Biochemist: The target is an XRE family transcriptional regulator from Actinomycetota: MPTRPSQNDPERVSAWAAHRRTVGDNIRRLRISCGLTQEALALQSGVTRNVLLAVEHGRRGLLYERLFDIADALGVPASRLLDSHNESGEGLRTADSGDSAQPL

The starting minibinder is: SRRSRRILRRHLRRARRIFARLRAGGLTALQIEELRREMEVTSDEAGEEFFALKRRGEASPEIRRIFNRIENLAFRFFFLFDRLLRRLSQ

This is the structural model for those sequences.
């Protein structure tokens, strides 16, 4: 990071977007695994269905307190919502150890 | 009820201003992210008010209409936000 955070907007913003998608994917998968509709999870967690829809698609974030509400409604620790590990375990998704042709 | 209606109308006006700022353009990716947070706060506070009323059986048709307008604006905002952010981050 060669400058102040505001001077490095694209990288920070990109990381935020990736985090939102990770959390959204985790919520969606856990909700489906619990057999809950978005309406049911909304009722149990105190957020609206439209909020959950946007969160699941990575289009918006959540205050961290809301993560605990959602995790409680799903019956899991909040850490499960933040886990970047995917369940399949395939090497093709280890982008961090990534062989991107453009590391710079 | 009248207080709740006033609170929701305030959130609706705020959501409209935030959306208008996004549509006006000329913003950096960080500024657009800041608008995202403002809309999230507005949507969350409106939801907290609405859910509280719904639990008490006090979500009148007018309350539901105002809340639906906020939710529709926020949904459209987040869709546009995502598209614009992708373009600016390219």
């Amino acid at each position: 990071m060669p400058t102040r955070p505001s001077q490095n907007d694209p990288e920070r913003v990109s990381a935020w977007a990736a985090h939102r998608r990770t959390v959204g994917d985790n919520i969606r998968r856990l909700r489906i695994s619990c057999g809950l509709t978005q309406e049911a999870l909304a009722l149990q967690s105190g957020v609206t269905r439209n909020v959950l829809l946007a969160v699941e698609h990575g289009r918006r974030g959540l205050l961290y307190e809301r993560l605990f509400d959602i995790a409680d409604a799903l019956g899991v620790p909040a850490s499960r919502l933040l886990d970047s590990h995917n369940e399949s375990g395939e090497g093709l998704r280890t982008a961090d150890s990534g062989d991107s042709a453009q590391p710079l | 009820s009248r207080r709740s209606r006033r609170i929701l109308r305030r959130h609706l006006r705020r959501a409209r201003r935030i959306f208008a700022r996004l549509r006006a353009g000329g913003l950096t990716a960080l500024q657009i992210e800041e608008l995202r947070r403002e809309m999230e706060v507005t949507s969350d506070e409106a939801g907290e008010e609405f859910f509280a009323l719904k639990r008490r059986g006090e979500a009148s048709p007018e309350i539901r209409r105002i809340f639906n307008r906020i939710e529709n604006l926020a949904f459209r905002f987040f869709f546009l936000f995502d598209r614009l952010l992708r373009r600016l981050s390219q």

Structural biologist: Every structure and effect on binding here is a computed prediction, plausible perhaps, but unmeasured.

Biochemist: What does the binder mutation F78E do?

Structural biologist: It ranks far worse than the start, which remains our working design. F78, on the binder's third helix, lies against target R59 and R60. Glutamate might seem a natural partner for arginines, yet this candidate cannot be placed reliably on the target. The arginines may favor a broad ring to lean on.

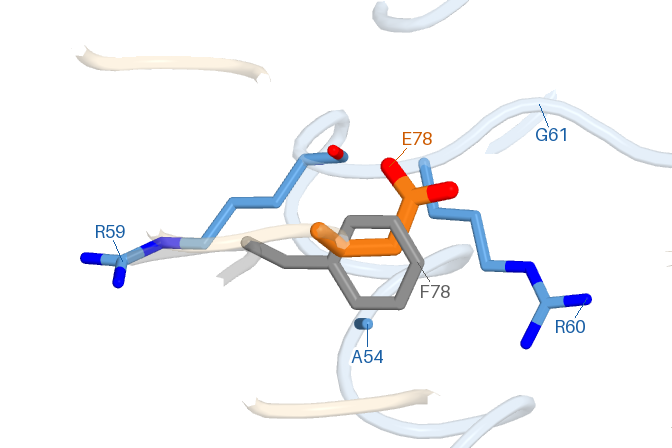
F78E with target A54, R59, R60 and G61, showing the old side chain in gray, the new in orange and the target's residues in blue. These views use one predicted model apiece and draw its polar contacts as dashes; the text follows the consensus of the predictions, so the two can differ.

Biochemist: How about D44P, in the second helix?

Structural biologist: That is a much poorer predicted binder, with no dependable bound arrangement. Binder D44 forms a salt bridge with target R60. Proline removes the charge and tends to disrupt helices, and either could be responsible.

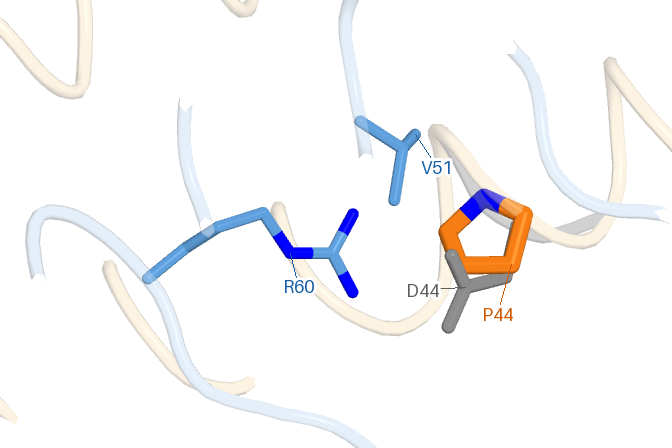
D44P laid onto the working design's pose, with target V51 and R60.

Biochemist: And E33H?

Structural biologist: It ranks far lower. In helix 2, binder E33 rests against target V13 and W16 and makes a salt bridge with R20. Histidine cannot supply that negative charge, which may be why the modelled complex becomes uncertain.

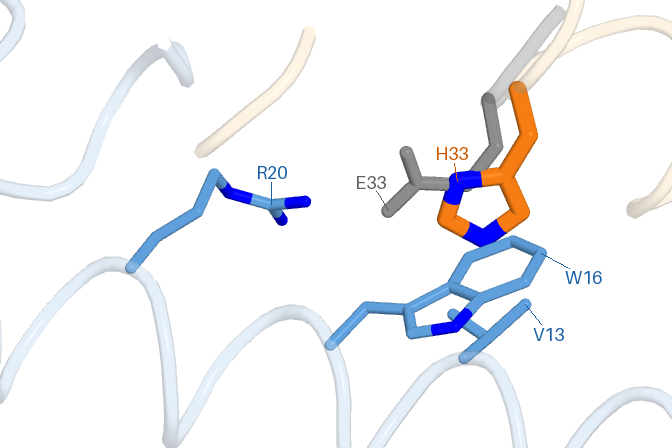
E33H overlaid on the working design's pose, beside target V13, W16 and R20.

Biochemist: What happens with E40D?

Structural biologist: It is expected to reduce affinity sharply. Binder E40, in helix 2, lies along the target loop at R60 and G61 and hydrogen bonds to the G61 backbone. Aspartate keeps the charge but is one carbon shorter, and no convincing complex emerges. Reach seems to matter here.

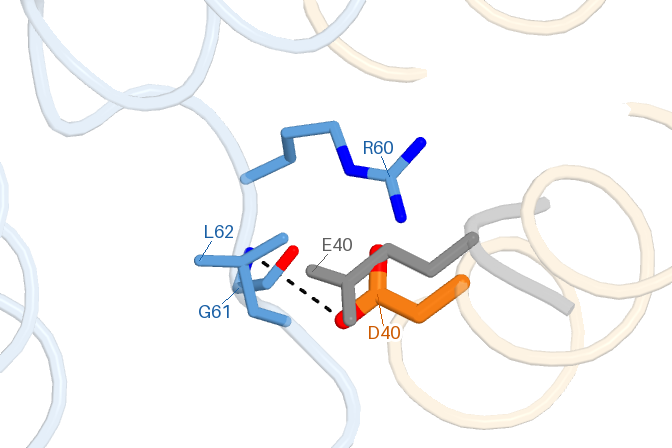
E40D with target R60, G61 and L62.

Biochemist: Where does R37F rank?

Structural biologist: Lower than the working design. Binder R37, also in helix 2, has no consistent partner on the target, yet with phenylalanine the binder's placement becomes doubtful. The contacts don't explain this result.

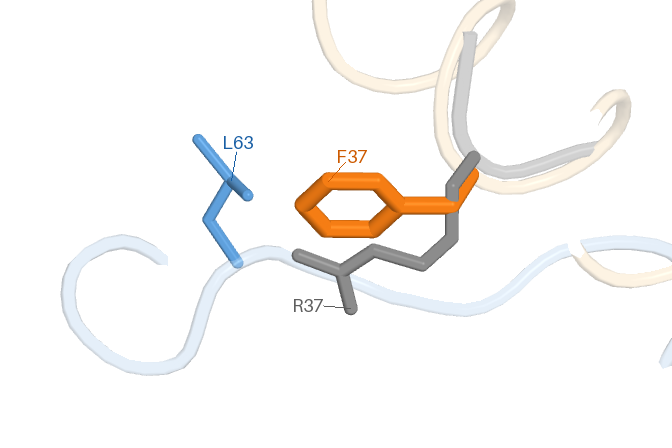
R37F beside target L63.

Biochemist: What about A29L?

Structural biologist: It ranks about the same, so it is not kept. Binder A29, early in helix 2, only grazes target V13. Leucine makes fuller hydrophobic contact with that valine, but to no evident benefit.

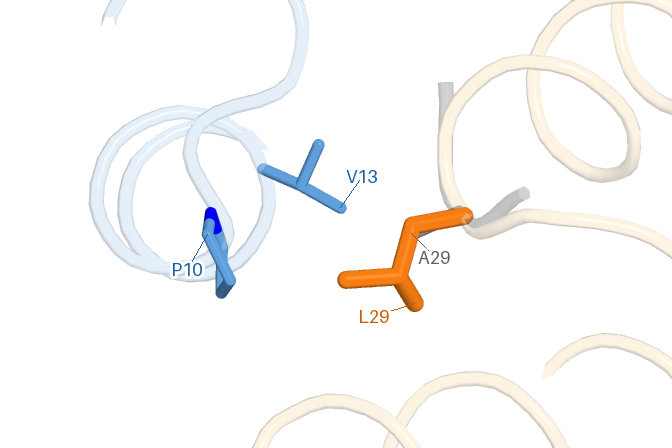
A29L with target P10 and V13.

Biochemist: How does D44R fare?

Structural biologist: It is predicted to bind far worse, and its position on the target is unresolved. The aspartate that pairs with target R60 becomes a positive residue that could repel it. Since arginine suits helices, this result and the proline together suggest that the salt bridge itself matters.

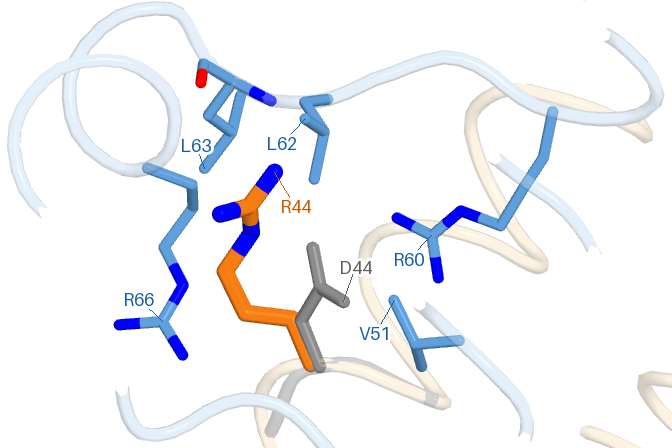
D44R laid onto the working design's pose, with target V51, R60, L62, L63 and R66.

Biochemist: And F81L, in helix 3?

Structural biologist: That candidate ranks worse. Binder F81 sits against target R20, and the leucine version yields no trustworthy complex. Leucine is hydrophobic too, but it lacks the flat aromatic face that probably suits the arginine.

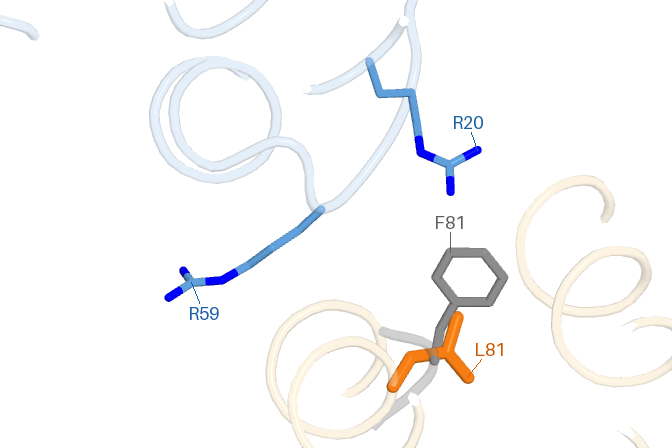
F81L with target R20 and R59.

Biochemist: What does T28E change?

Structural biologist: The ranking is essentially unchanged. Binder T28 sits in a loop with no lasting target contact, whereas glutamate hydrogen bonds to target N8. Such a bond may gain little over bonding to water. The working design is still the starting sequence.

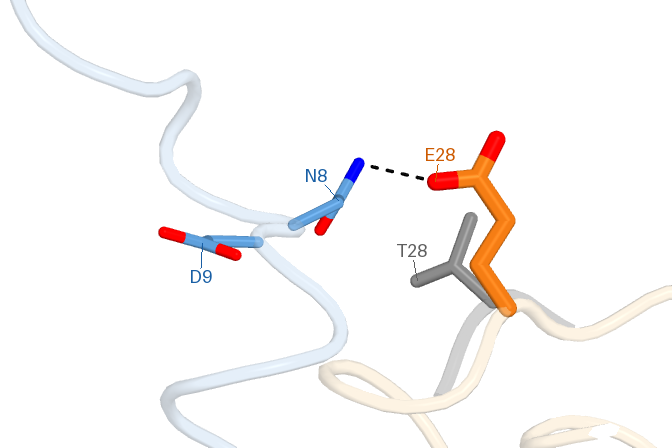
T28E with target N8 and D9.

Biochemist: How does E40Q compare?

Structural biologist: It ranks much lower, with no reliable placement. Glutamine has glutamate's length, but swaps the charged carboxylate for a neutral amide. Reach alone thus seems insufficient: the charge may strengthen the bond to the target's G61 backbone and complement nearby R60.

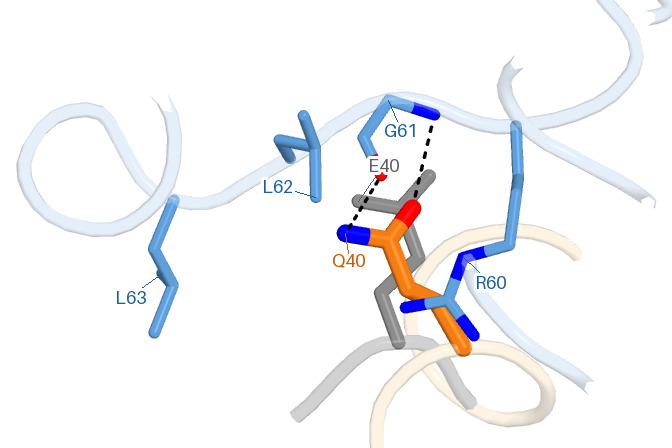
E40Q with target R60, G61, L62 and L63.

Biochemist: And E40M?

Structural biologist: It is a far poorer predicted binder, and how it would dock is unclear. Methionine could in principle lie along target R60, but it is a poor substitute for glutamate as a hydrogen bond acceptor at G61.

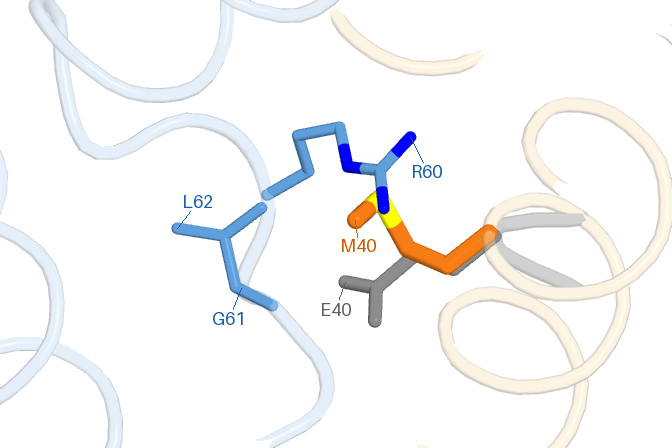
E40M overlaid on the working design's pose, with target R60, G61 and L62.

Biochemist: What about G47M?

Structural biologist: It ranks far better and becomes the working design. Binder G47, in helix 2, makes no regular contact, while methionine reaches target V47 and T48. Elsewhere, binder D44 gains contact with target L63, and binder F75 with target N50. The flexible, nonpolar side chain probably fills empty space against the target loop, and replacing glycine may also steady the helix.

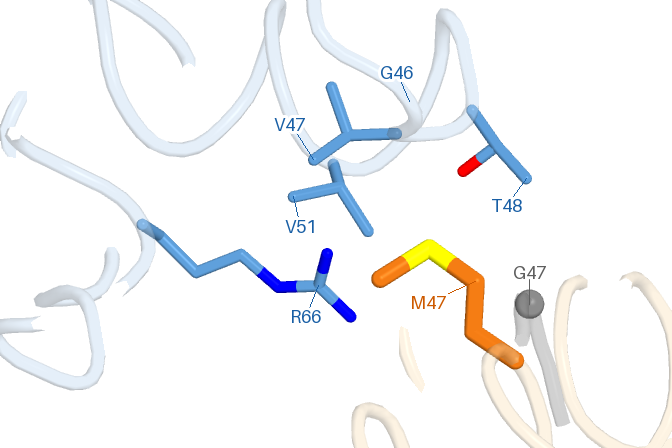
G47M with target G46, V47, T48, V51 and R66.

Biochemist: With M47 in the binder, what does E40N do?

Structural biologist: It is predicted to bind much worse than the new working design, and gives no credible complex. Asparagine is both shorter than glutamate and neutral, so it presumably cannot keep the same hold on target R60 and G61.

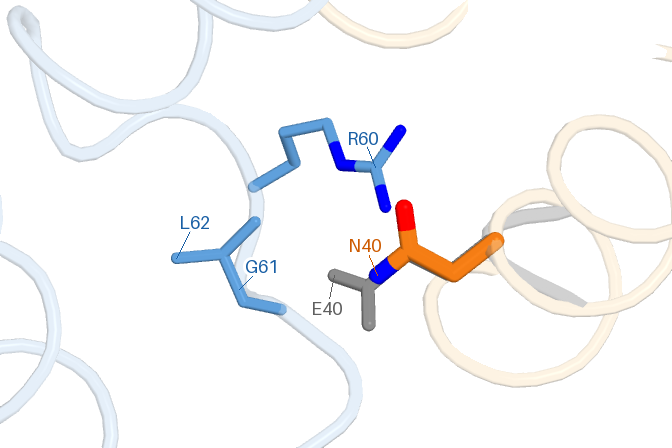
E40N laid onto the working design's pose, with target R60, G61 and L62.

Biochemist: How does S43W do?

Structural biologist: It ranks far lower. Binder S43, in helix 2, just brushes target V51 and R60. With tryptophan the binding geometry is uncertain, perhaps because the large, rigid ring system does not fit the gap.

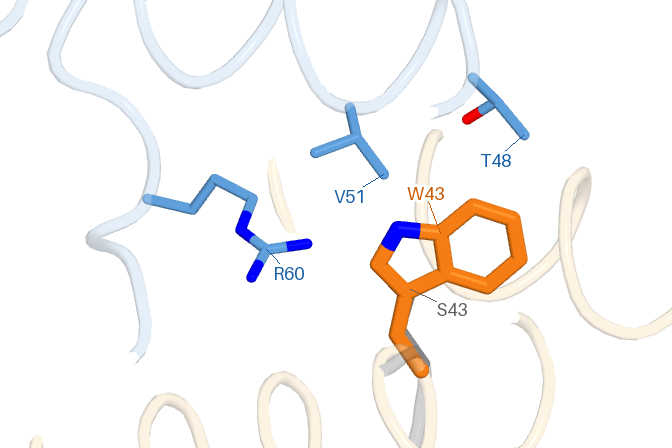
S43W overlaid on the working design's pose, with target T48, V51 and R60.

Biochemist: And E71A?

Structural biologist: A large loss of affinity is expected. From helix 3, binder E71 nestles against target T48 and hydrogen bonds to it. Alanine has neither the reach nor the polar group, which likely explains why the candidate finds no clear position.

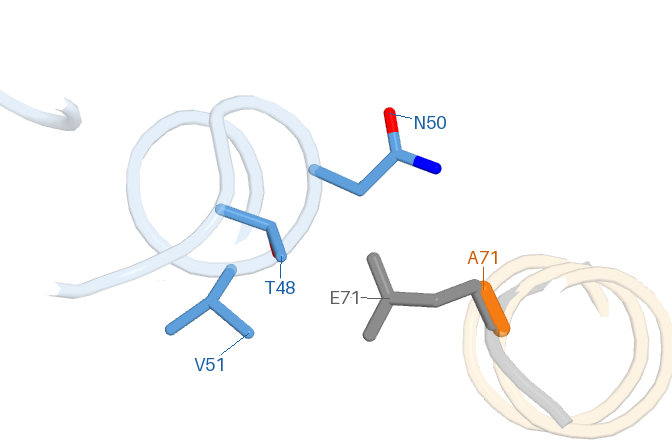
E71A laid onto the working design's pose, with target T48, N50 and V51.

Biochemist: What about E71Q?

Structural biologist: It also ranks far worse. Yet glutamine keeps both the hydrogen bond and the close contact with target T48, so the contacts don't account for the drop. Both replacements remove a negative charge, which hints that the carboxylate matters.

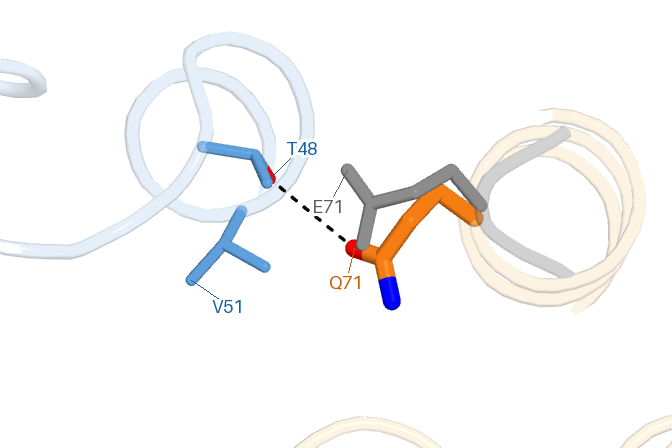
E71Q with target T48 and V51, the earlier binder laid onto the new pose.

Biochemist: How does F78H fare?

Structural biologist: It is a poorer predicted binder, so phenylalanine stays. Histidine still leans on target R60, but trades the packing against R59 for a hydrogen bond to its backbone. As with glutamate here, a polar group apparently cannot make up for the larger nonpolar ring.

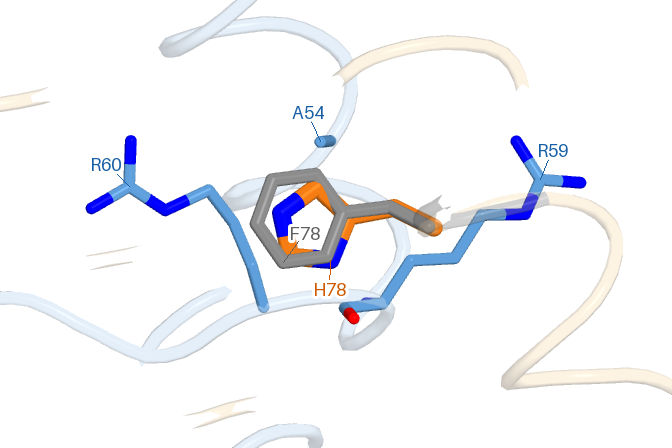
F78H with target A54, R59 and R60.

Biochemist: And S43Q?

Structural biologist: It ranks higher and joins G47M in the working design. Where serine only skims the surface, glutamine hydrogen bonds to target N50 and R60 and rests against V51. Binder E71 also gains contact with target N50, including a backbone hydrogen bond. Meanwhile binder D44, F51 and F75 lose touch with target L63, G46 and N50, respectively. A slender, flexible polar side chain seems able to span a gap that cannot house tryptophan.

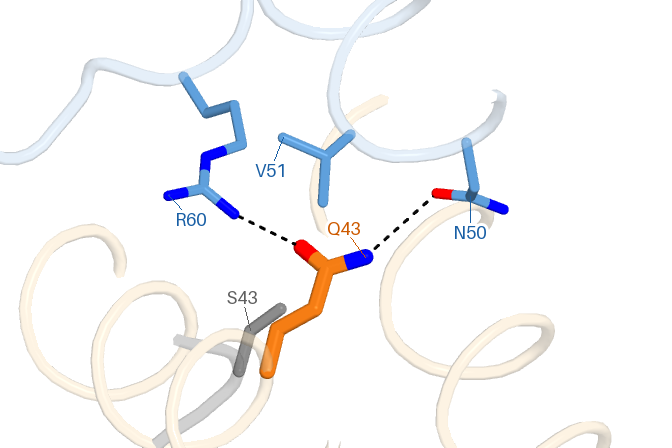
S43Q with target N50, V51 and R60.

Biochemist: What does E40R do on that background?

Structural biologist: It is expected to reduce affinity greatly, and no well-defined complex results. Arginine brings positive charge toward target R60 and cannot accept a hydrogen bond from the G61 backbone, so it probably conflicts with both.

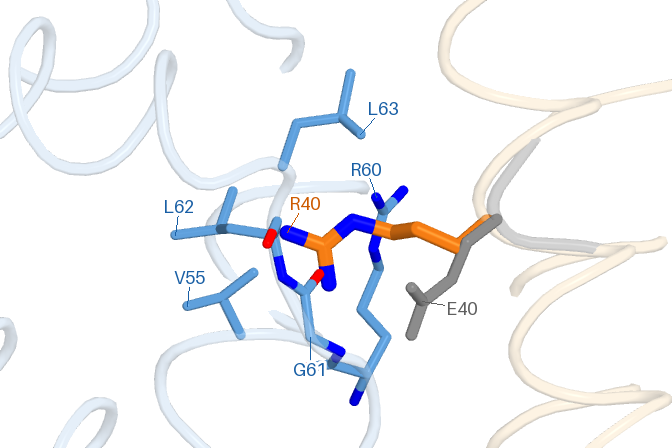
E40R overlaid on the working design's pose, with target V55, R60, G61, L62 and L63.

Biochemist: Which design ranks best overall?

Structural biologist: G47M+S43Q, which is predicted to bind far better than the start and has a confidently modelled interface. Its sequence is: SRRSRRILRRHLRRARRIFARLRAGGLTALQIEELRREMEVTQDEAMEEFFALKRRGEASPEIRRIFNRIENLAFRFFFLFDRLLRRLSQ

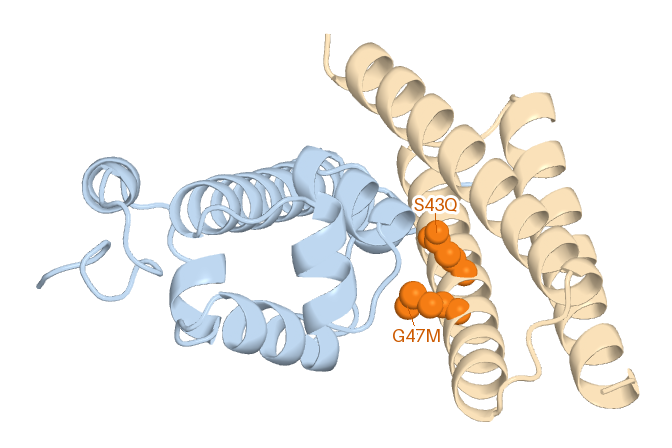
The whole final complex, with the target pale blue, the binder pale orange and the side chains from G47M+S43Q as orange spheres.

Biochemist: So what does this target want from a binder?

Structural biologist: The predictions favor two helices that present acidic and aromatic side chains to the target's arginines and neighboring loops. On binder helix 2, E33 pairs with target R20, D44 with target R60, and E40 with the backbone of target G61. Position 40 appears to need both length and negative charge, since aspartate, glutamine, methionine, asparagine and arginine all rank far lower. On helix 3, the preference is for glutamate at 71 against target T48, and phenylalanines at 78, against target R59 and R60, and at 81, against target R20.

The predicted gains come from lengthening small helix 2 residues that face the target: a nonpolar methionine at 47 for target V47 and T48, and a hydrogen bonding glutamine at 43 for target N50 and R60. The predictions argue against removing those key acids, replacing either phenylalanine with the smaller or more polar residues tried, and introducing proline at 44, tryptophan at 43 or phenylalanine at 37. Added contacts from binder positions 28 and 29 leave the ranking about level, so a new contact alone does not make a better predicted binder.